The surface this antibody covers belongs to a HEPN domain-containing protein from unclassified Anaerolineae. Helices supply a patch of aromatic and aliphatic side chains edged with charges, and neighbouring loops add arginines and a tyrosine. All structures and binding effects here are computed and would need experiments to confirm them.

Target sequence: MINIEKHVAYWRDTATKDLQFAERLINRDQEIAYGLFFVHLSLEKAIKAHVCKQTKQIPPRIHNLLALAKLGEVGLSQEQRDYCTKMNLYNIEGRYPDMYFPQPSLEKAQEYLATAKEMITWLLNQL

Starting antibody variable domains: VH: QVQLQQSGAELMKPGASVKISCKATGYTFTSYTIAWVKQRPGHGLEWIGEIDPEDGETNYNEKFKGKATFTADTSSNTAYMQLSSLTSEDSAVYYCARVDIRDPDEDYWGQGTTLTVSS VL: DIQMTQTTSSLSASLGDRVTISCRASQDRVFMLNWYQQKPDGTVKLLIYYVARLASGVPSRFSGSGSGTDYSLTISNLEQEDIATYFCQQANRFPFTFGGGTKLEIK

The predicted pose of the binder on its target:
């Protein structure tokens, strides 16, 4: 129960892979709904790495980024909390991001992606 | 260890109903969706639908609406699929599976339940 | 509904061979594309998800690729334990749909 370092690495590595996938979806494929779903998912997994490290347990299946940050005792700035609140909207209920949601522009989606890259770098450097 | 244990084989007559169970162990039952899949030779695999055990929310493939009904009992960590008005076309192996597009590495399948419908 | 087609229903190969199993989608950009292995005893296991990402515990001789409407599963250095039926599946859009399967046999 066991190898916490292995589990932290799992969440870190899959967060990185999901962010790369999100970038491909947004920039190459212009799949904005799915791209932002994976932006949120990458943030979720990066914070779950902190939860795993802090609690020495497998993180709970929670998708709210602020709730996860509290569990992981991640000290977020107000700007980071505002961003996470906004990104929580892209944790679309169910498994079908293409439901009837207003999509932001490609430019706005690219802005959210860039912010996620910065935040994930910040999160992972603190592990 | 995550495990999905399904109920045993069923032999049924046309027109009857049957209820197949899927008991979950090794994880928090309410945290994951349970999917149901039908397999007939020559027809491949068909996704019947899914249930979220936390709130009982269901999604059905339109092909199976009226045929399949999902329930979940959180006190016994068991998902159920009831098939009604059985015909020979319902003869198949039925699987339950724990699936999640957010973390597909957590994909686990039951062993399958064979249903035979004959006169 | 998105249709998934595996035109090859059965494939024979020798141990050590490189085998490629094909899957075609009825529309392009199926990026939630999975590959499942079903052993002869009925056991089902996820091999590949998101087109090319290897599931945990799956041997590295398995790989996935594809884009547009055309996707494939490759098994390098075929082993006896790889005798199974392989299904592609899309999870982009409800209802999820599977290919018809490709049964792999050893000569």
């Amino acid at each position: 129960m066991i190898n916490i370092e292995k589990h932290v690495a799992y969440w870190r590595d899959t967060a990185t892979k999901d962010l790369q996938f999100a970038e491909r979806l947004i920039n190459r494929d212009q799949e904005i709904a799915y791209g932002l779903f994976f932006v949120h998912l990458s943030l979720e997994k990066a914070i779950k790495a902190h939860v795993c490290k802090q609690t020495k347990q497998i993180p709970p299946r929670i998708h709210n980024l602020l709730a996860l940050a509290k569990l992981g005792e991640v000290g977020l700035s107000q700007e980071q909390r505002d961003y996470c609140t906004k990104m929580n909207l892209y944790n679309i209920e169910g498994r079908y991001p293409d439901m009837y949601f207003p999509q932001p522009s490609l430019e706005k989606a690219q802005e959210y992606l860039a912010t996620a890259k910065e935040m994930i770098t910040w999160l992972l450097n603190q592990l | 260890q995550v495990q999905l244990q399904q109920s045993g084989a069923e032999l049924m007559k046309p027109g009857a109903s049957v209820k197949i169970s899927c008991k979950a162990t090794g994880y928090t039952f309410t945290s994951y969706t349970i999917a149901w899949v039908k397999q007939r030779p020559g027809h491949g695999l068909e996704w019947i639908g899914e249930i979220d055990p936390e709130d009982g929310e269901t999604n059905y493939n339109e092909k199976f609406k009226g045929k399949a009904t999902f329930t979940a009992d959180t006190s016994s960590n068991t998902a159920y699929m009831q098939l009604s008005s059985l015909t020979s076309e319902d003869s198949a192996v039925y699987y339950c599976a724990r699936v999640d597009i957010r973390d597909p590495d957590e994909d686990y399948w039951g062993q399958g339940t064979t249903l035979t419908v004959s006169s | 509904d998105i249709q998934m087609t595996q035109t090859t229903s059965s494939l024979s190969a020798s141990l050590g061979d490189r085998v490629t199993i094909s899957c075609r989608a009825s529309q392009d950009r199926v990026f939630m594309l999975n590959w499942y292995q079903q052993k002869p005893d009925g056991t089902v296991k996820l091999l590949i998800y998101y087109v090319a990402r290897l599931a945990s515990g799956v041997p590295s001789r398995f790989s996935g690729s594809g884009s547009g409407t055309d996707y494939s599963l490759t098994i390098s250095n075929l082993e006896q334990e790889d005798i199974a039926t392989y299904f592609c599946q899309q999870a982009n859009r409800f209802p999820f749909t599977f290919g018809g399967g490709t049964k792999l046999e050893i000569k």

Numbering runs sequentially along each chain. Each candidate is built from and compared with the baseline, the best design so far.

## Candidate 1

With heavy-chain D100T and light-chain R93Y, predicted affinity falls sharply. In the baseline, heavy-chain D100 forms a salt bridge with target R61, and light-chain R93 forms one with target D98. The candidate cannot be placed reliably on the target. Losing the charge pairs may be responsible, but the swaps cannot be judged separately.

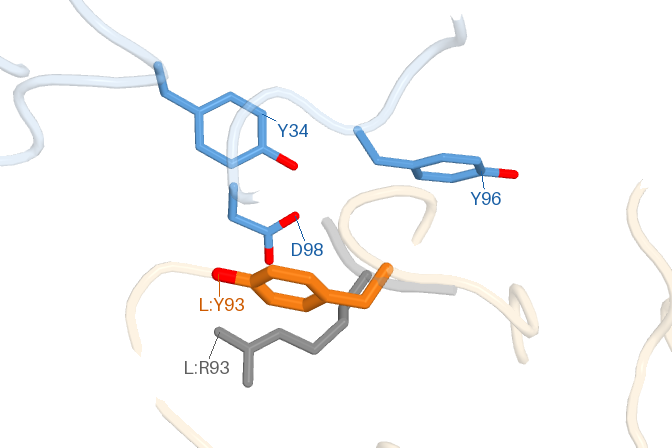
Light-chain R93Y overlaid on the baseline pose near target Y34, Y96 and D98, with the old side chain gray, the new one orange and target residues blue. Each close-up shows one of several predicted models, with close polar atoms joined by dashes; a bond that most other predictions lack is treated as absent in the text.

## Candidate 2

Light-chain F31V ranks higher and becomes the baseline. The CDR-L1 phenylalanine lay against target F21, L25, E31 and Y34, and valine keeps all but E31. Nearby, light-chain N92 settles against target Y34. Heavy-chain E54 also gains a salt bridge to target R61, while heavy-chain R102 no longer sits close to that like charge. A compact side chain may cover this hydrophobic patch adequately while letting the other loops seat better.

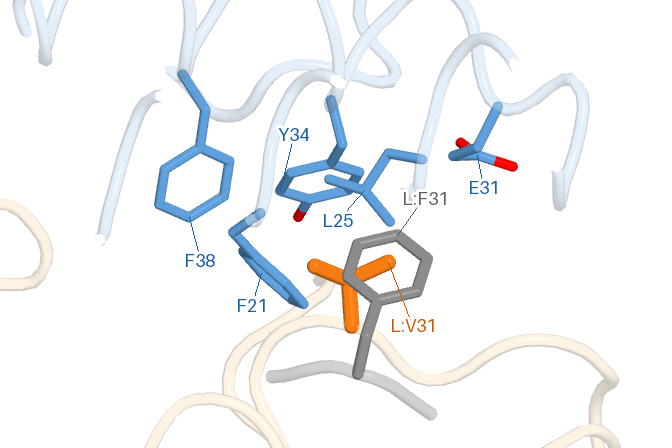
Light-chain F31V beside target F21, L25, E31, Y34 and F38.

## Candidate 3

Computed binding goes down when heavy-chain Y32W is combined with light-chain A91Y. Despite their added bulk, the first position still only grazes target R61, and the second target Y34 and Y96. Elsewhere, heavy-chain D52 and E54 lose their salt bridges to R61, and light-chain R53 approaches the like charge of target K45. The larger rings may disturb their neighbours without adding useful contact.

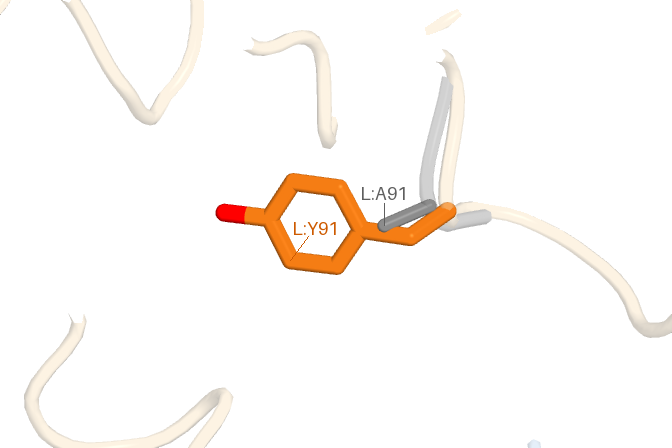
Light-chain A91Y, with no target residue close enough to draw.

## Candidate 4

The light-chain swaps V31L, Y50V and R53V rank far lower. In the baseline, light-chain V31 and Y50 cover the hydrophobic patch, with Y50 against target F21 and F38. Light-chain R53 pairs with target D18 and hydrogen-bonds to the backbone of K17. No dependable binding arrangement emerges for the candidate, perhaps because valines can replace neither a broad ring nor a long, charged side chain.

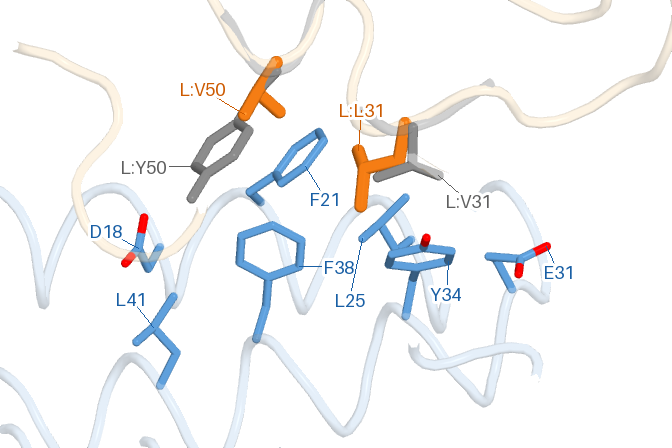
Light-chain V31L and Y50V overlaid on the baseline pose near target D18, F21, L25, Y34 and F38.

## Candidate 5

Heavy-chain D103E leaves predicted affinity about the same, so the baseline stays. The aspartate touches and hydrogen-bonds to target Y10, whereas the longer glutamate rests against W11. Heavy-chain E54 also loses its salt bridge to target R61. Neither lost interaction appears essential, though the new contact may compensate.

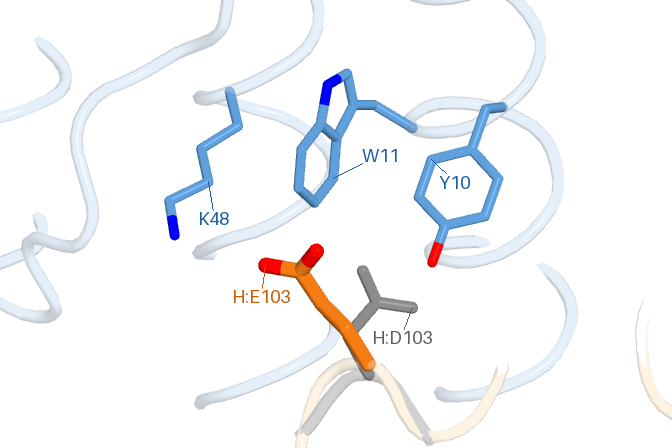
Heavy-chain D103E near target Y10, W11 and K48.

## Candidate 6

Heavy-chain R102L and D105Q, together with light-chain Y50L, send computed binding steeply down. The baseline's R102, in CDR-H3, lies along target F37, L41 and H63 and hydrogen-bonds to N91, while its backbone bonds to K45. Heavy-chain D105 only brushes target Y10, and light-chain Y50 covers target F21 and F38. The candidate's placement is uncertain. Leucine lacks both arginine's polar tip and tyrosine's flat face, so either loss could matter.

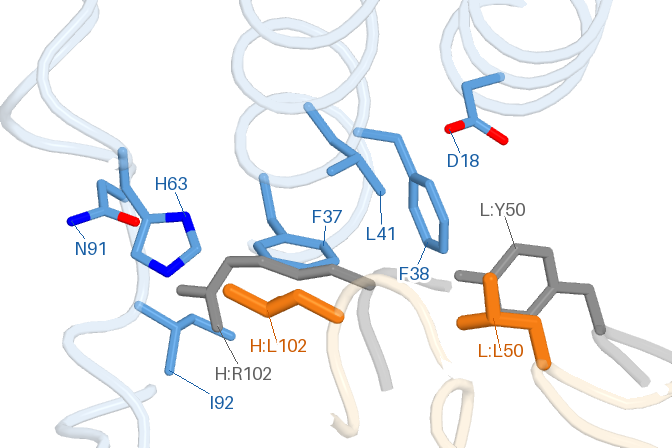
Heavy-chain R102L and light-chain Y50L near target D18, F37, F38, L41, H63 and N91.

## Candidate 7

Predicted affinity falls with light-chain V31Y, M32L and N92S. The new tyrosine hydrogen-bonds to target E31 but gives up F21. Where methionine reached target Y34, F37 and F38, leucine reaches only F38. Serine loses the close contact and backbone hydrogen bond that the asparagine had with target Y34. The added polar bond seems not to offset thinner coverage of the aromatic patch.

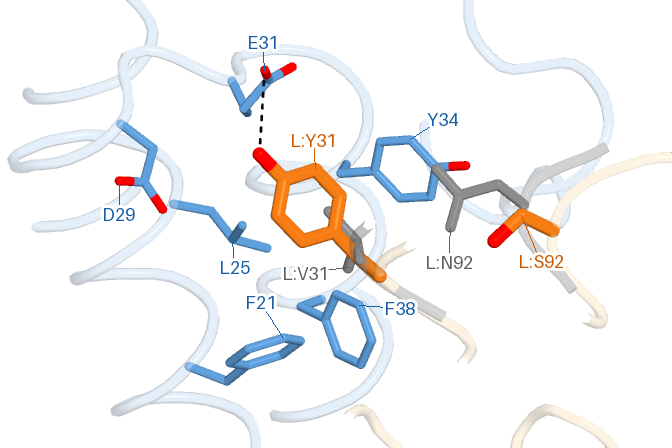
Light-chain V31Y and N92S near target F21, L25, E31, Y34 and F38.

## Candidate 8

Combining heavy-chain I101F and D103V with light-chain R93N gives a candidate that ranks much lower. Phenylalanine finds no lasting partner where isoleucine touched target Y96. Valine trades the hydrogen bond to target Y10 for contact with L41, and asparagine meets target Y96 instead of pairing with D98. The antibody shifts, and heavy-chain R102 loses target L41, H63 and K45. Dislodging this unchanged arginine may account for much of the decline.

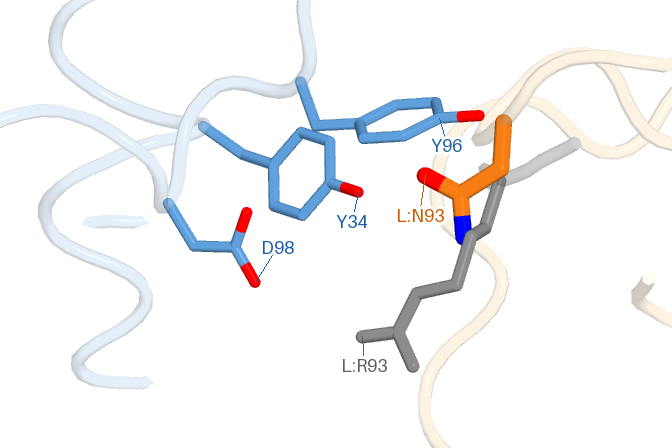
Light-chain R93N near target Y34, Y96 and D98.

## Candidate 9

Computed binding goes down a long way with heavy-chain Y32L and D105S plus light-chain Y50P. The heavy-chain positions remain marginal to target R61 and Y10, respectively. Proline keeps target F21 but loses F38, while light-chain V31 slips off F21 and light-chain M32 off target F37. Proline's small ring and constrained backbone may suit this aromatic patch poorly, although its effect is not isolated.

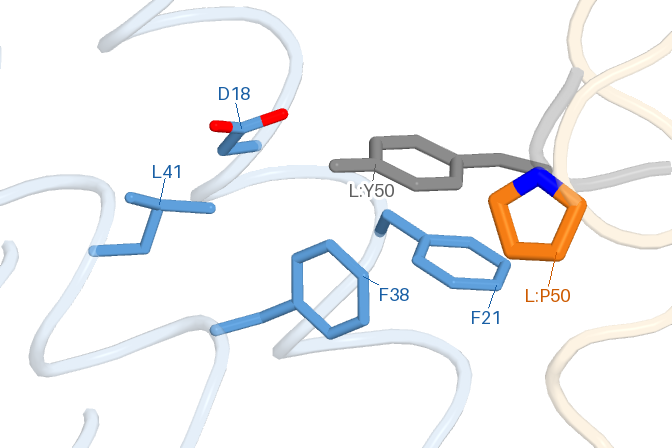
Light-chain Y50P near target D18, F21, F38 and L41.

## Candidate 10

For heavy-chain R102K with light-chain V31M and R93Q, predicted affinity falls heavily. Lysine retains target F37, L41 and N91 and adds a salt bridge to E44, but loses H63 and the backbone bond to K45. Methionine loses target F21, and glutamine exchanges the salt bridge to target D98 for contact with Y96. Preserving the positive charge at heavy-chain 102 is not enough in this combination.

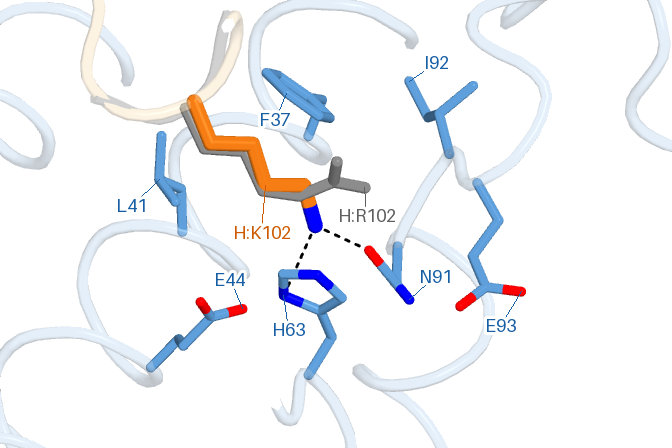
Heavy-chain R102K near target F37, L41, E44, H63 and N91.

## Candidate 11

Heavy-chain R102G alone ranks far lower. Glycine keeps the backbone hydrogen bond to target K45, but the contacts with F37, L41, H63 and N91 vanish with the side chain. This single swap shows how much the prediction depends on the arginine. Its long stem and flat, hydrogen-bonding tip probably suit a site that is partly nonpolar and partly polar, and glycine may also loosen the loop.

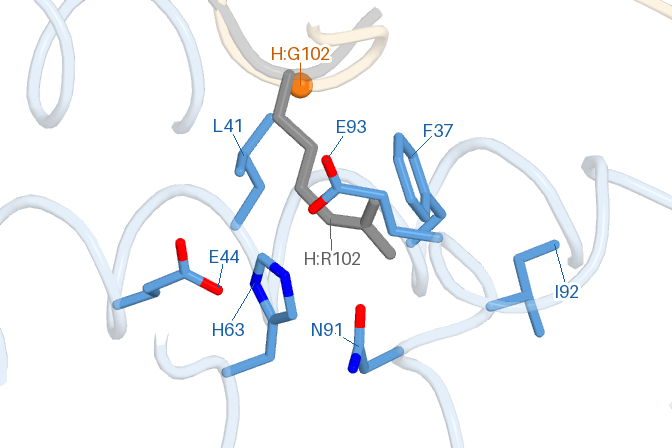
Heavy-chain R102G near target F37, L41, H63, N91 and E93.

## Candidate 12

Heavy-chain T33R and E50N with light-chain V31T bring computed binding far down. In the baseline, heavy-chain T33 and E50 only skim target R61 and Y96, respectively, while light-chain V31 sits on the hydrophobic patch. The candidate has no trustworthy pose, so explanations are tentative. The new arginine could repel target R61, and threonine brings a hydroxyl to a largely nonpolar surface.

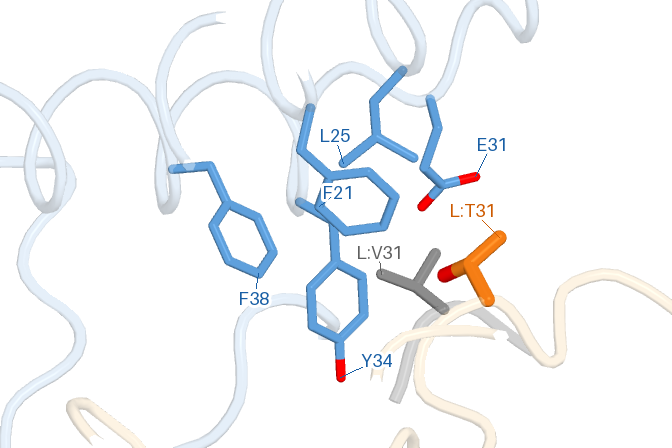
Light-chain V31T overlaid on the baseline pose near target F21, L25, E31, Y34 and F38.

## Candidate 13

With heavy-chain S31N and T33D, predicted affinity rises, and both swaps enter the baseline. These CDR-H1 positions previously had only glancing contact with target R61. Now N31 makes a backbone hydrogen bond to it, and D33 makes a salt bridge. Light-chain F94 also gains a backbone bond to target Y96. Surrounding the arginine with complementary partners plausibly helps, though the credit belongs to the pair.

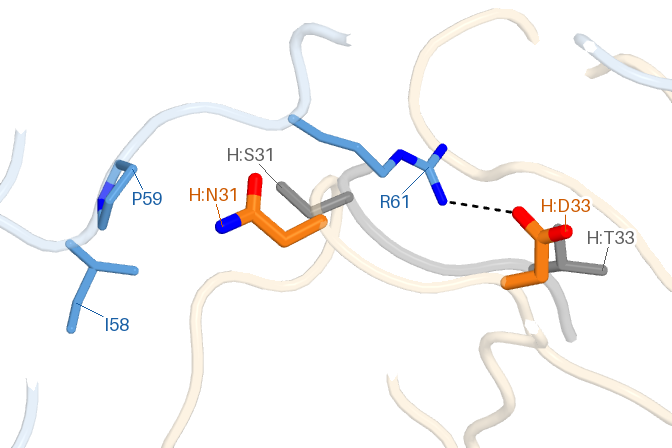
Heavy-chain S31N and T33D near target I58, P59 and R61.

## Candidate 14

Light-chain A91V, N92Y and F96L rank higher together and are carried forward. In CDR-L3, tyrosine keeps the asparagine's contact and backbone bond with target Y34, and extends to touch and hydrogen-bond to E31. The valine and leucine remain peripheral. Heavy-chain E50 gains a salt bridge to target R95, and heavy-chain N59 bonds to target Y96, although light-chain V31 loses target F21 and Y34. Tyrosine seems suited to this boundary between aromatic and acidic residues, but the other swaps may help by reshaping the loop.

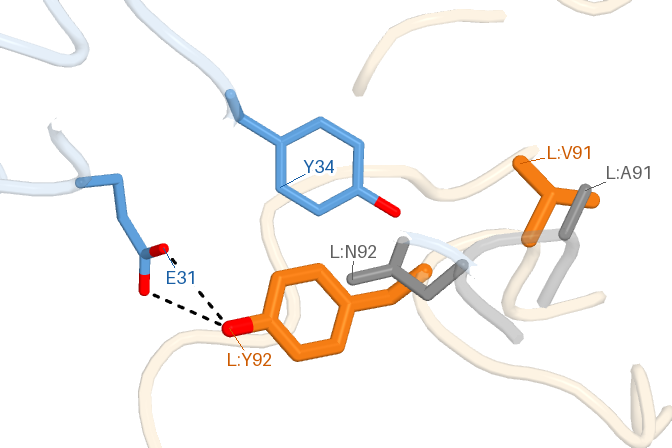
Light-chain N92Y and A91V near target E31 and Y34.

## Candidate 15

Computed binding goes down with heavy-chain D52L and light-chain V31I. Leucine still touches target R61 but cannot form the aspartate's salt bridge, and heavy-chain T30 and D33 lose their bonds to R61 as well. Isoleucine keeps target L25 and E31, exchanging D29 for Y34. Disruption of the polar network around R61 is the likelier cause.

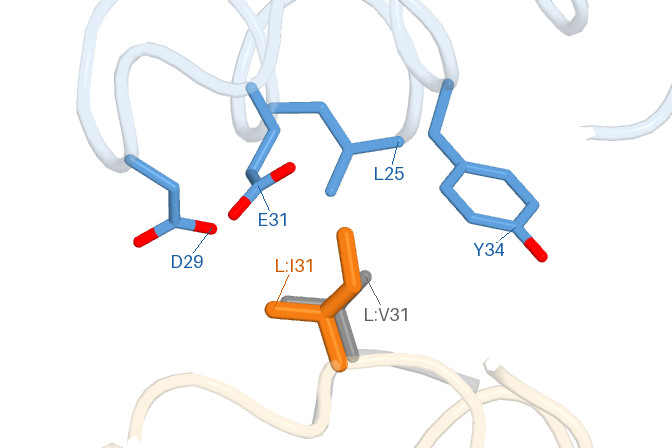
Light-chain V31I near target L25, D29, E31 and Y34.

## What the target favors

Candidate 14 is the best design overall, ranking far higher than the start with a confidently predicted interface. It carries heavy-chain S31N and T33D and light-chain F31V, A91V, N92Y and F96L.

Final sequences: VH: QVQLQQSGAELMKPGASVKISCKATGYTFTNYDIAWVKQRPGHGLEWIGEIDPEDGETNYNEKFKGKATFTADTSSNTAYMQLSSLTSEDSAVYYCARVDIRDPDEDYWGQGTTLTVSS VL: DIQMTQTTSSLSASLGDRVTISCRASQDRVVMLNWYQQKPDGTVKLLIYYVARLASGVPSRFSGSGSGTDYSLTISNLEQEDIATYFCQQVYRFPLTFGGGTKLEIK

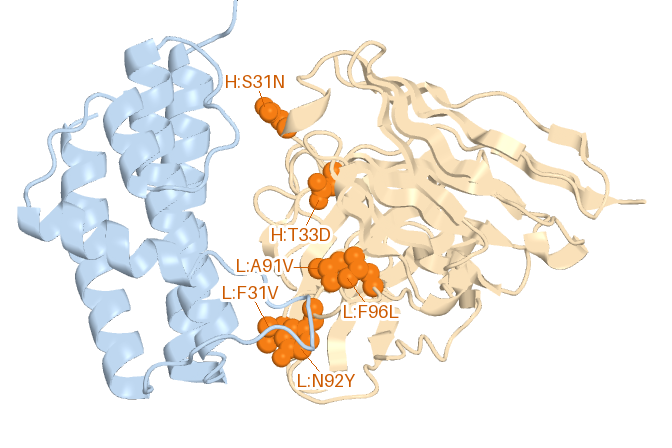
The whole final complex, with the target pale blue, the antibody pale orange and side chains that differ from the start as orange spheres.

The predictions favor arginine at heavy-chain 102, spanning target F37, L41 and H63 and reaching N91 and E93. Target R61 is best met by acids at heavy-chain 33 and 52, supported by backbone hydrogen bonds from positions 30 and 31. Heavy-chain E50 and N59 provide polar partners for target R95 and Y96.

On the light chain, the favored cover for the hydrophobic patch is compact V31, flexible M32 and aromatic Y50. Y92 spans target Y34 and E31, while R29 and R53 pair with target E31 and D18.

The predictions argue against stripping the side chain from heavy-chain 102 or returning to phenylalanine at light-chain 31. More tentatively, because these swaps came in groups, they disfavor removing acids or adding positive charge near target R61, shrinking light-chain Y50, and putting larger rings at positions that hardly reach the target.